# Antibody Fv variants against YtxJ

The antibody Fv covered a largely helical surface of YtxJ, a bacillithiol system redox-active protein from Bacteroidota. Hydrophobic side chains lay among acidic ones there, with positive charges on the neighbouring strand and loops. All structures and changes in binding came from computation, not measurement.

Target sequence: MGWFKKSTSSDERQSINWRVLKDMEGLDMYNDLSFETPVVFFKHSTRCSISSMAKDRLERDWAYEKEEVIPVYLDLITYRDISNKLSELYGIDHESPQILLVKNGKCIHTSSHSSIDPKKLSLHIG

Starting Fv: VH: EVQLVQSGAEVKKPGASVKVSCKASGYTFTKHPMHWVRQAPGQGLEWIGGIFPAIGKTFYRRKFQGRVTMTADTSTSTVYMELSSLRSEDTAVYYCARLSPYEPALGYWGQGTLVTVSS VL: DVQVTQSPSSLSASVGDRVTITCRSSESVDPEDLFNSISWYLHKPGKAPQLLIYETDELESGVPDRFSGSGSGTDFTLTISSLQPEDFATYYCQQTYYYTSTFGQGTKVEIK

Computed backbone of the complex, before any changes:
């Protein structure tokens, strides 16, 4: 059952369980949760084709169980205040699109634009 | 295996305080918040609050703010809940509970501690 | 604070019956939000509560599939498809809402 979650088809995009970040209290709670499970924040622009390609790549190539890493989506157009808070909280300059891998309240890996590759997360998770 | 072992039953007079302990084993204590839930006789479950042991962050139901204090001792993997200014309505079984891994739901529970408040 | 109301407060049923319990919350559940979710518990006197369902409809490990959850928004349902002798207990729904949590008042399922 678990190994069927690794696929390149559109049906496999449904295996990634995007959590959606919509407010500052949610950000605080994901930061706290990062002490239990690594959290990946994905900053996405709904108006940008590079962001759409990055999202498609994350969904297509995602091979992590919920116990390994929690994927958190941020619409950075709608929630610019939260996007700014991510940069402030973790000390990572804003890029669009961008991922921030957070563990124990600290960003331990970030990548942006075409460098976003879910397969590289394994180097830092475990 | 995850185990939560609580301190024994207590009998208290109104106006006193009680401190219930919950010793955790079978997991990394500092990585998981601990919650407290009680059940008074003939009543339903009532969430009291919780604590993140790694950072000492507490969060209490508004009804209990000012009367409850939760602390954690990472050297003994033990959480404490202290409830002050006890009333007869505080007579209940008190449970510590931990979230199931990666889920917002309480999957692991202590055995319960009966606290009786009587004159 | 979030308010959670269960219905009914109690019911009488026989082994083999289908049982339905409802839960209504004052705060709408968004399933995309990890910290805003509904769960269901079973509780018997003298025992610790037992988690049955989390995130509305996900079965906890080891829970029989005669238990199921459903719902959206503010209205949620626990269903027991064929009641067994061990299922006579009090059932609670719970909403987690960020740093707070609220149980419903409970539904006692008694033998008829």

Numbering ran sequentially along each chain. Each step was made from the current lead, the best design up to that point, and compared with it.

## Step 1: heavy-chain Y102W + light-chain F35I

The binding prediction for heavy-chain Y102W + light-chain F35I was a large loss. In CDR-H3, Y102 had rested against target T37, K66 and E67, hydrogen-bonding to the E67 backbone and, through its own backbone, to target E36. In CDR-L1, F35 had covered target M29, Y30 and L33. The variant could not be placed reliably, and neither mutation could be blamed alone.

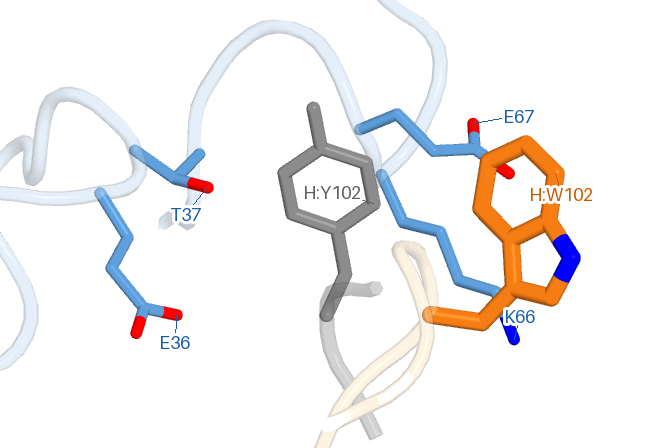
Heavy-chain Y102W is shown with the old side chain in gray, the new one in orange, and target E36, T37, K66 and E67 in blue. Each close-up shows one of several predicted models, with close polar atoms joined by dashes; the text follows the consensus of the predictions, so the two can differ.

## Step 2: heavy-chain K57D + light-chain Y99F

With heavy-chain K57D + light-chain Y99F, predicted recognition of the target was far poorer than in the current lead. Both original residues had held target D32, K57 by a salt bridge from CDR-H2 and Y99 by a hydrogen bond from CDR-L3. No dependable binding geometry emerged. Reversing the charge and removing the hydroxyl probably left that aspartate without either partner.

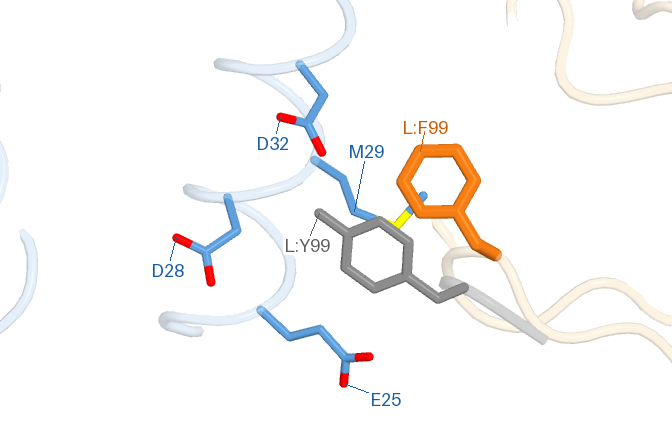
Light-chain Y99F is overlaid on the earlier design's pose, beside target E25, D28, M29 and D32.

## Step 3: heavy-chain Y102F + light-chain F35V

According to the prediction, heavy-chain Y102F + light-chain F35V made the Fv much worse at holding the target. Phenylalanine lacked the hydroxyl that had reached the target E67 backbone, and valine offered less surface to target M29, Y30 and L33. Either could have mattered, as the variant's placement was uncertain.

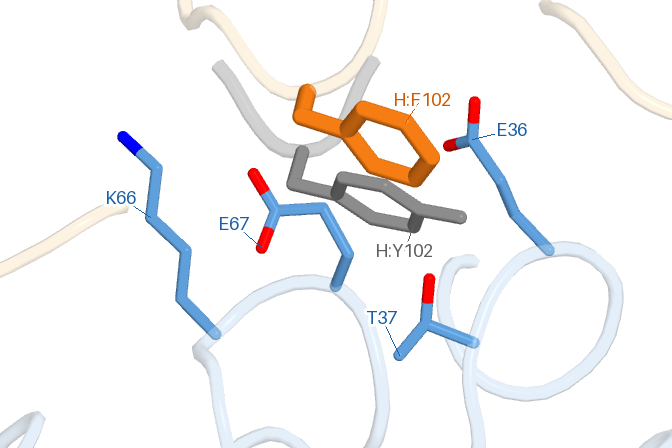
Heavy-chain Y102F appears with target E36, T37, K66 and E67.

## Step 4: heavy-chain Y102H

The heavy-chain Y102H variant was expected to associate far less readily than the current lead. Changing this position alone left no trustworthy pose. Histidine's shorter ring probably could not both lie against target T37 and K66 and reach the target E67 backbone.

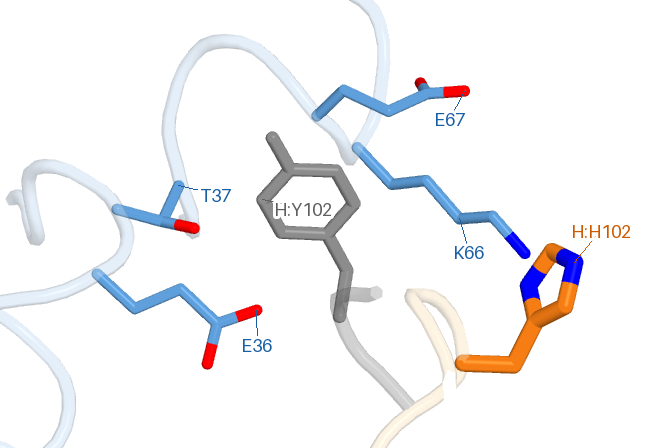
Heavy-chain Y102H is overlaid on the earlier design's pose, near target E36, T37, K66 and E67.

## Step 5: heavy-chain Y102K

In the model, heavy-chain Y102K appeared to leave the Fv much worse at binding. Lysine might have paired with target E36 or E67, but no reliable complex emerged. Together, the replacements at this position suggested that tyrosine's ring and distant hydroxyl suited the site better than a complementary charge alone.

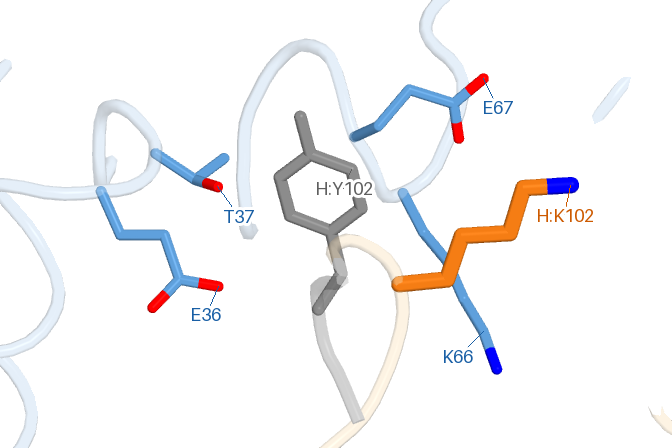
Heavy-chain Y102K is drawn among target E36, T37, K66 and E67.

## Step 6: heavy-chain F52L + light-chain D33N

The heavy-chain F52L + light-chain D33N variant gained a great deal of predicted affinity. In CDR-H2, leucine lay against target D32 as phenylalanine had, while light-chain position 33 had no lasting target contact before or after. The contacts therefore did not explain the gain, although shedding a negative charge may have helped against an acidic surface. Both mutations were carried forward.

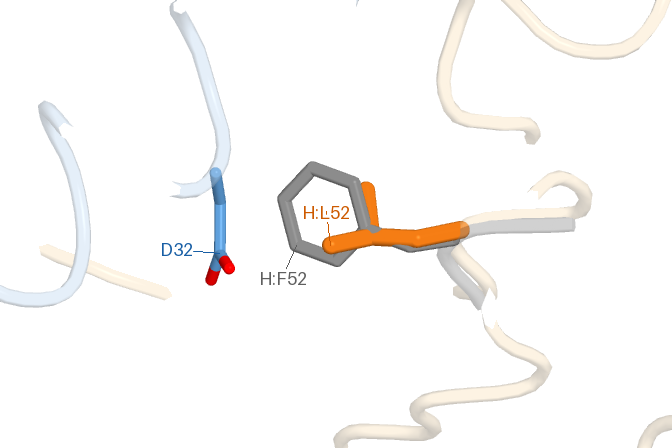
Heavy-chain F52L is shown beside target D32.

## Step 7: heavy-chain P33A + P101R

For heavy-chain P33A + P101R, the binding prediction was a gain. In CDR-H1, P33 had only grazed target E36, whereas A33 formed a backbone hydrogen bond to it, plausibly using the amide hydrogen that proline lacks. In CDR-H3, P101 had no stable partner, but R101 formed a salt bridge with target E67.

The Fv shifted, separating heavy-chain L52 from target D32 and breaking the hydrogen bond from light-chain Y54 to target K66. Both mutations entered the current lead, their individual contributions unknown.

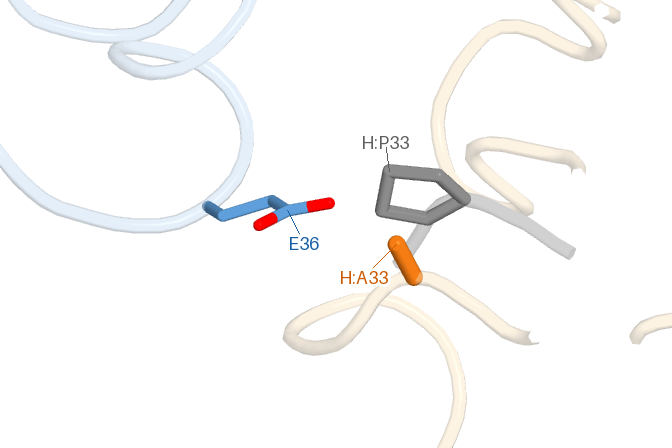
Heavy-chain P33A appears next to target E36.

## Step 8: heavy-chain H32R

In the heavy-chain H32R variant, modelled recognition improved over the current lead. The CDR-H1 histidine by then only brushed target E36. Arginine hydrogen-bonded to target T37 and formed a salt bridge with target E67, so its length and charge apparently suited this acidic edge.

The pose moved again: heavy-chain A54 met target F35, heavy-chain Y102 replaced light-chain L34 against target I70, and heavy-chain E103 came near the like charge of target E67. The mutation was kept.

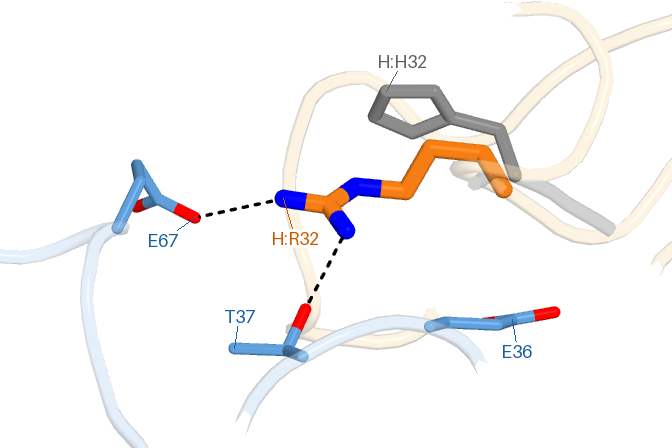
Heavy-chain H32R is shown with target E36, T37 and E67.

## Step 9: heavy-chain T30M + light-chain L34D

Heavy-chain T30M + light-chain L34D was predicted to make the Fv much worse at holding the target. Methionine lost threonine's glancing contact with target E36. In CDR-L1, aspartate kept leucine's contacts with target R19 and Y30, adding a salt bridge and a hydrogen bond, respectively. However, the Fv shifted and heavy-chain R32 lost its bonds to target T37 and E67, which may have outweighed those additions.

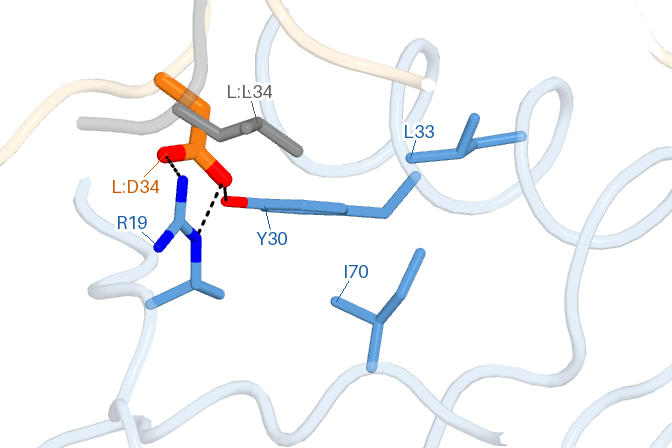
Light-chain L34D is drawn with target R19, Y30, L33 and I70.

## Step 10: light-chain E32R

The light-chain E32R variant was expected to associate about as readily as the current lead, and was not adopted. A salt bridge with target K22 gave way to neighbouring positive charges, but the packing and backbone-to-backbone hydrogen bond with target V20 persisted. Those contacts seemed to matter more than charge at this CDR-L1 position.

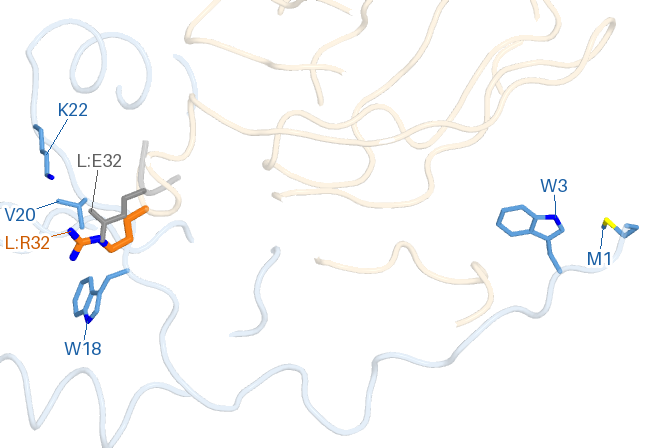
Light-chain E32R appears with target M1, W3, W18, V20 and K22.

## Step 11: heavy-chain R32F + light-chain Y98L

As modelled, heavy-chain R32F + light-chain Y98L left the Fv far worse at binding. Phenylalanine gave up arginine's bonds to target T37 and E67 and scarcely reached target E36. In CDR-L3, leucine still touched target E25 and M29 but lost tyrosine's packing and hydrogen bond with target D23. Lost polar contacts on either chain could have accounted for the drop.

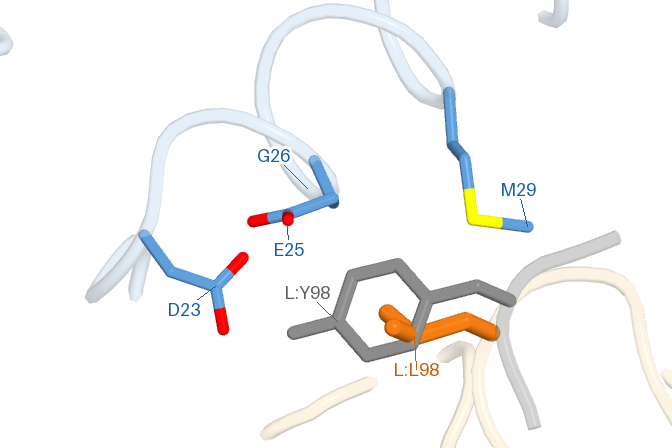
Light-chain Y98L is shown near target D23, E25, G26 and M29.

## Step 12: heavy-chain T30A + light-chain F35W

The heavy-chain T30A + light-chain F35W variant lost much of its predicted affinity. Alanine dropped a marginal contact with target E36. Tryptophan still covered target M29, Y30 and L33 but no longer G26, and heavy-chain R32 lost its bonds to target T37 and E67. The bulkier ring may have fitted the helix poorly, though it was not tested alone.

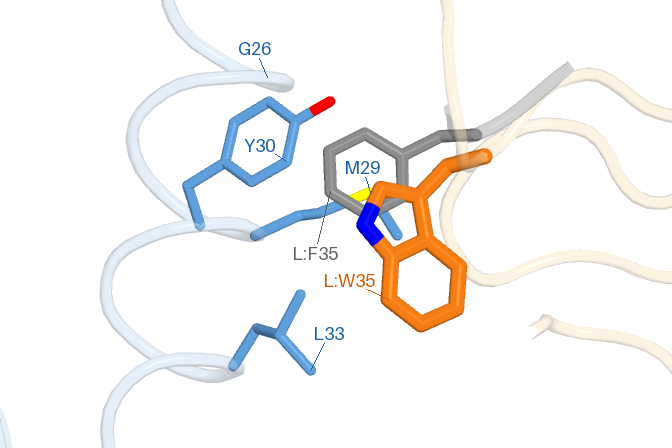
Light-chain F35W is drawn against target G26, M29, Y30 and L33.

## Step 13: light-chain L34M + F35N

The computed result for light-chain L34M + F35N was a large loss in binding. Methionine kept leucine's contact with target R19 but not Y30. Asparagine touched target M29 and hydrogen-bonded to target Y30, giving up phenylalanine's contacts with target G26 and L33. The pose shifted, and thinner coverage of the hydrophobic patch was a likely cost.

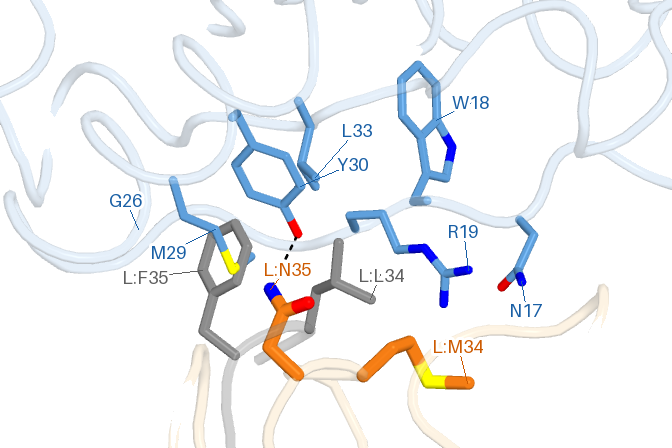
Light-chain L34M + F35N appears with target N17, W18, R19, G26, M29, Y30 and L33.

## Step 14: light-chain D30P + Y99P

With light-chain D30P + Y99P, predicted recognition was far poorer than in the current lead. D30 had formed a salt bridge with target K22, while Y99 had leaned on target M29 and hydrogen-bonded to target D32. Neither proline kept a steady contact, and the Fv moved. The prolines may also have distorted their loops.

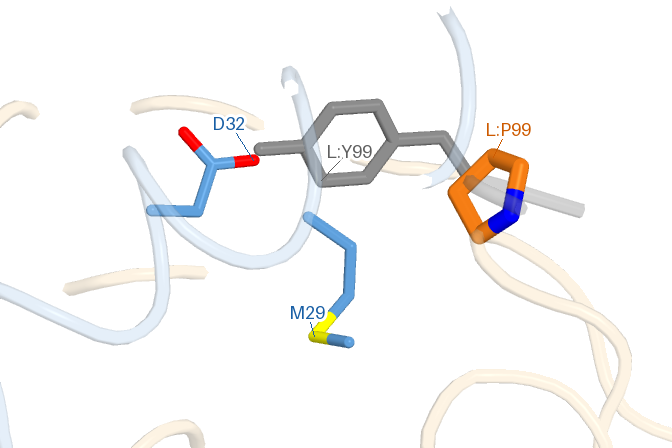
Light-chain Y99P is shown beside target M29 and D32.

## Step 15: light-chain L34E

According to the prediction, light-chain L34E made the Fv much worse at holding the target. Glutamate retained leucine's packing and added a salt bridge with target R19 and a hydrogen bond to target Y30. Across the interface, heavy-chain R32 lost its bonds to target T37 and E67, and heavy-chain R101 no longer rested on E67. As with aspartate, new local bonds seemed to come at the expense of heavy-chain contacts.

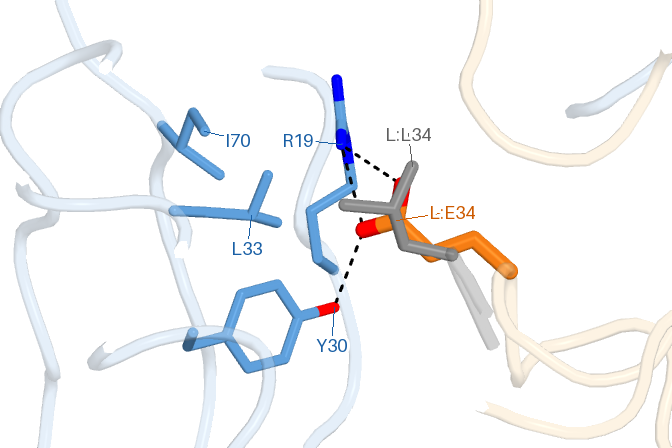
Light-chain L34E is drawn with target R19, Y30, L33 and I70.

## Heavy-chain H32R + P33A + F52L + P101R + light-chain D33N

The best design overall was the one from step 8. It had a confidently modelled interface and was predicted to bind far better than the starting Fv.

Its sequence: VH: EVQLVQSGAEVKKPGASVKVSCKASGYTFTKRAMHWVRQAPGQGLEWIGGILPAIGKTFYRRKFQGRVTMTADTSTSTVYMELSSLRSEDTAVYYCARLSRYEPALGYWGQGTLVTVSS VL: DVQVTQSPSSLSASVGDRVTITCRSSESVDPENLFNSISWYLHKPGKAPQLLIYETDELESGVPDRFSGSGSGTDFTLTISSLQPEDFATYYCQQTYYYTSTFGQGTKVEIK

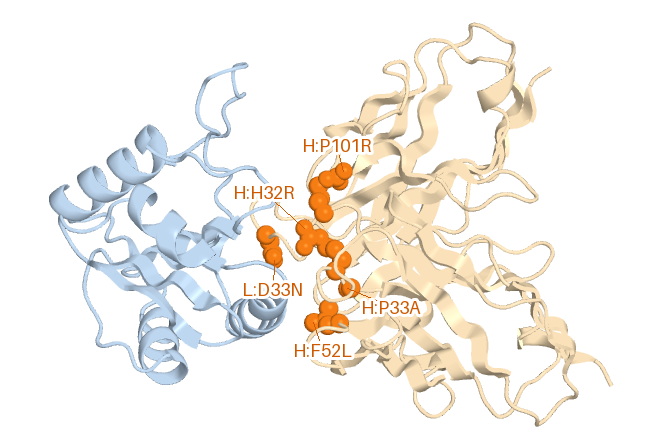
The whole complex is shown with the target in pale blue, the Fv in pale orange, and side chains that differ from the start as orange spheres.

## What the predictions favored against YtxJ

Around target E36, T37 and E67, the predictions favored a long, positive side chain at heavy-chain 32, supported by A33 and R101, which were tested only together. Heavy-chain 102 preferred tyrosine over every replacement tried in the starting Fv. Heavy-chain L52 and light-chain N33 helped as a pair, for reasons the contacts left open.

Over the patch around target M29, Y30 and L33, they favored hydrophobic light-chain L34 and F35. Polar partners surrounded it: light-chain D30 for target K22, light-chain Y98 for target D23, and heavy-chain K57 with light-chain Y99 for target D32. Except for L34, this evidence came from paired mutations. Light-chain 32 accepted either charge while its backbone bond held.

The predictions argued against an acid at light-chain 34, even one that made extra bonds. Paired mutations also cautioned against resizing light-chain F35, reversing the charge of heavy-chain K57, or replacing polar contact residues with proline or purely hydrophobic side chains.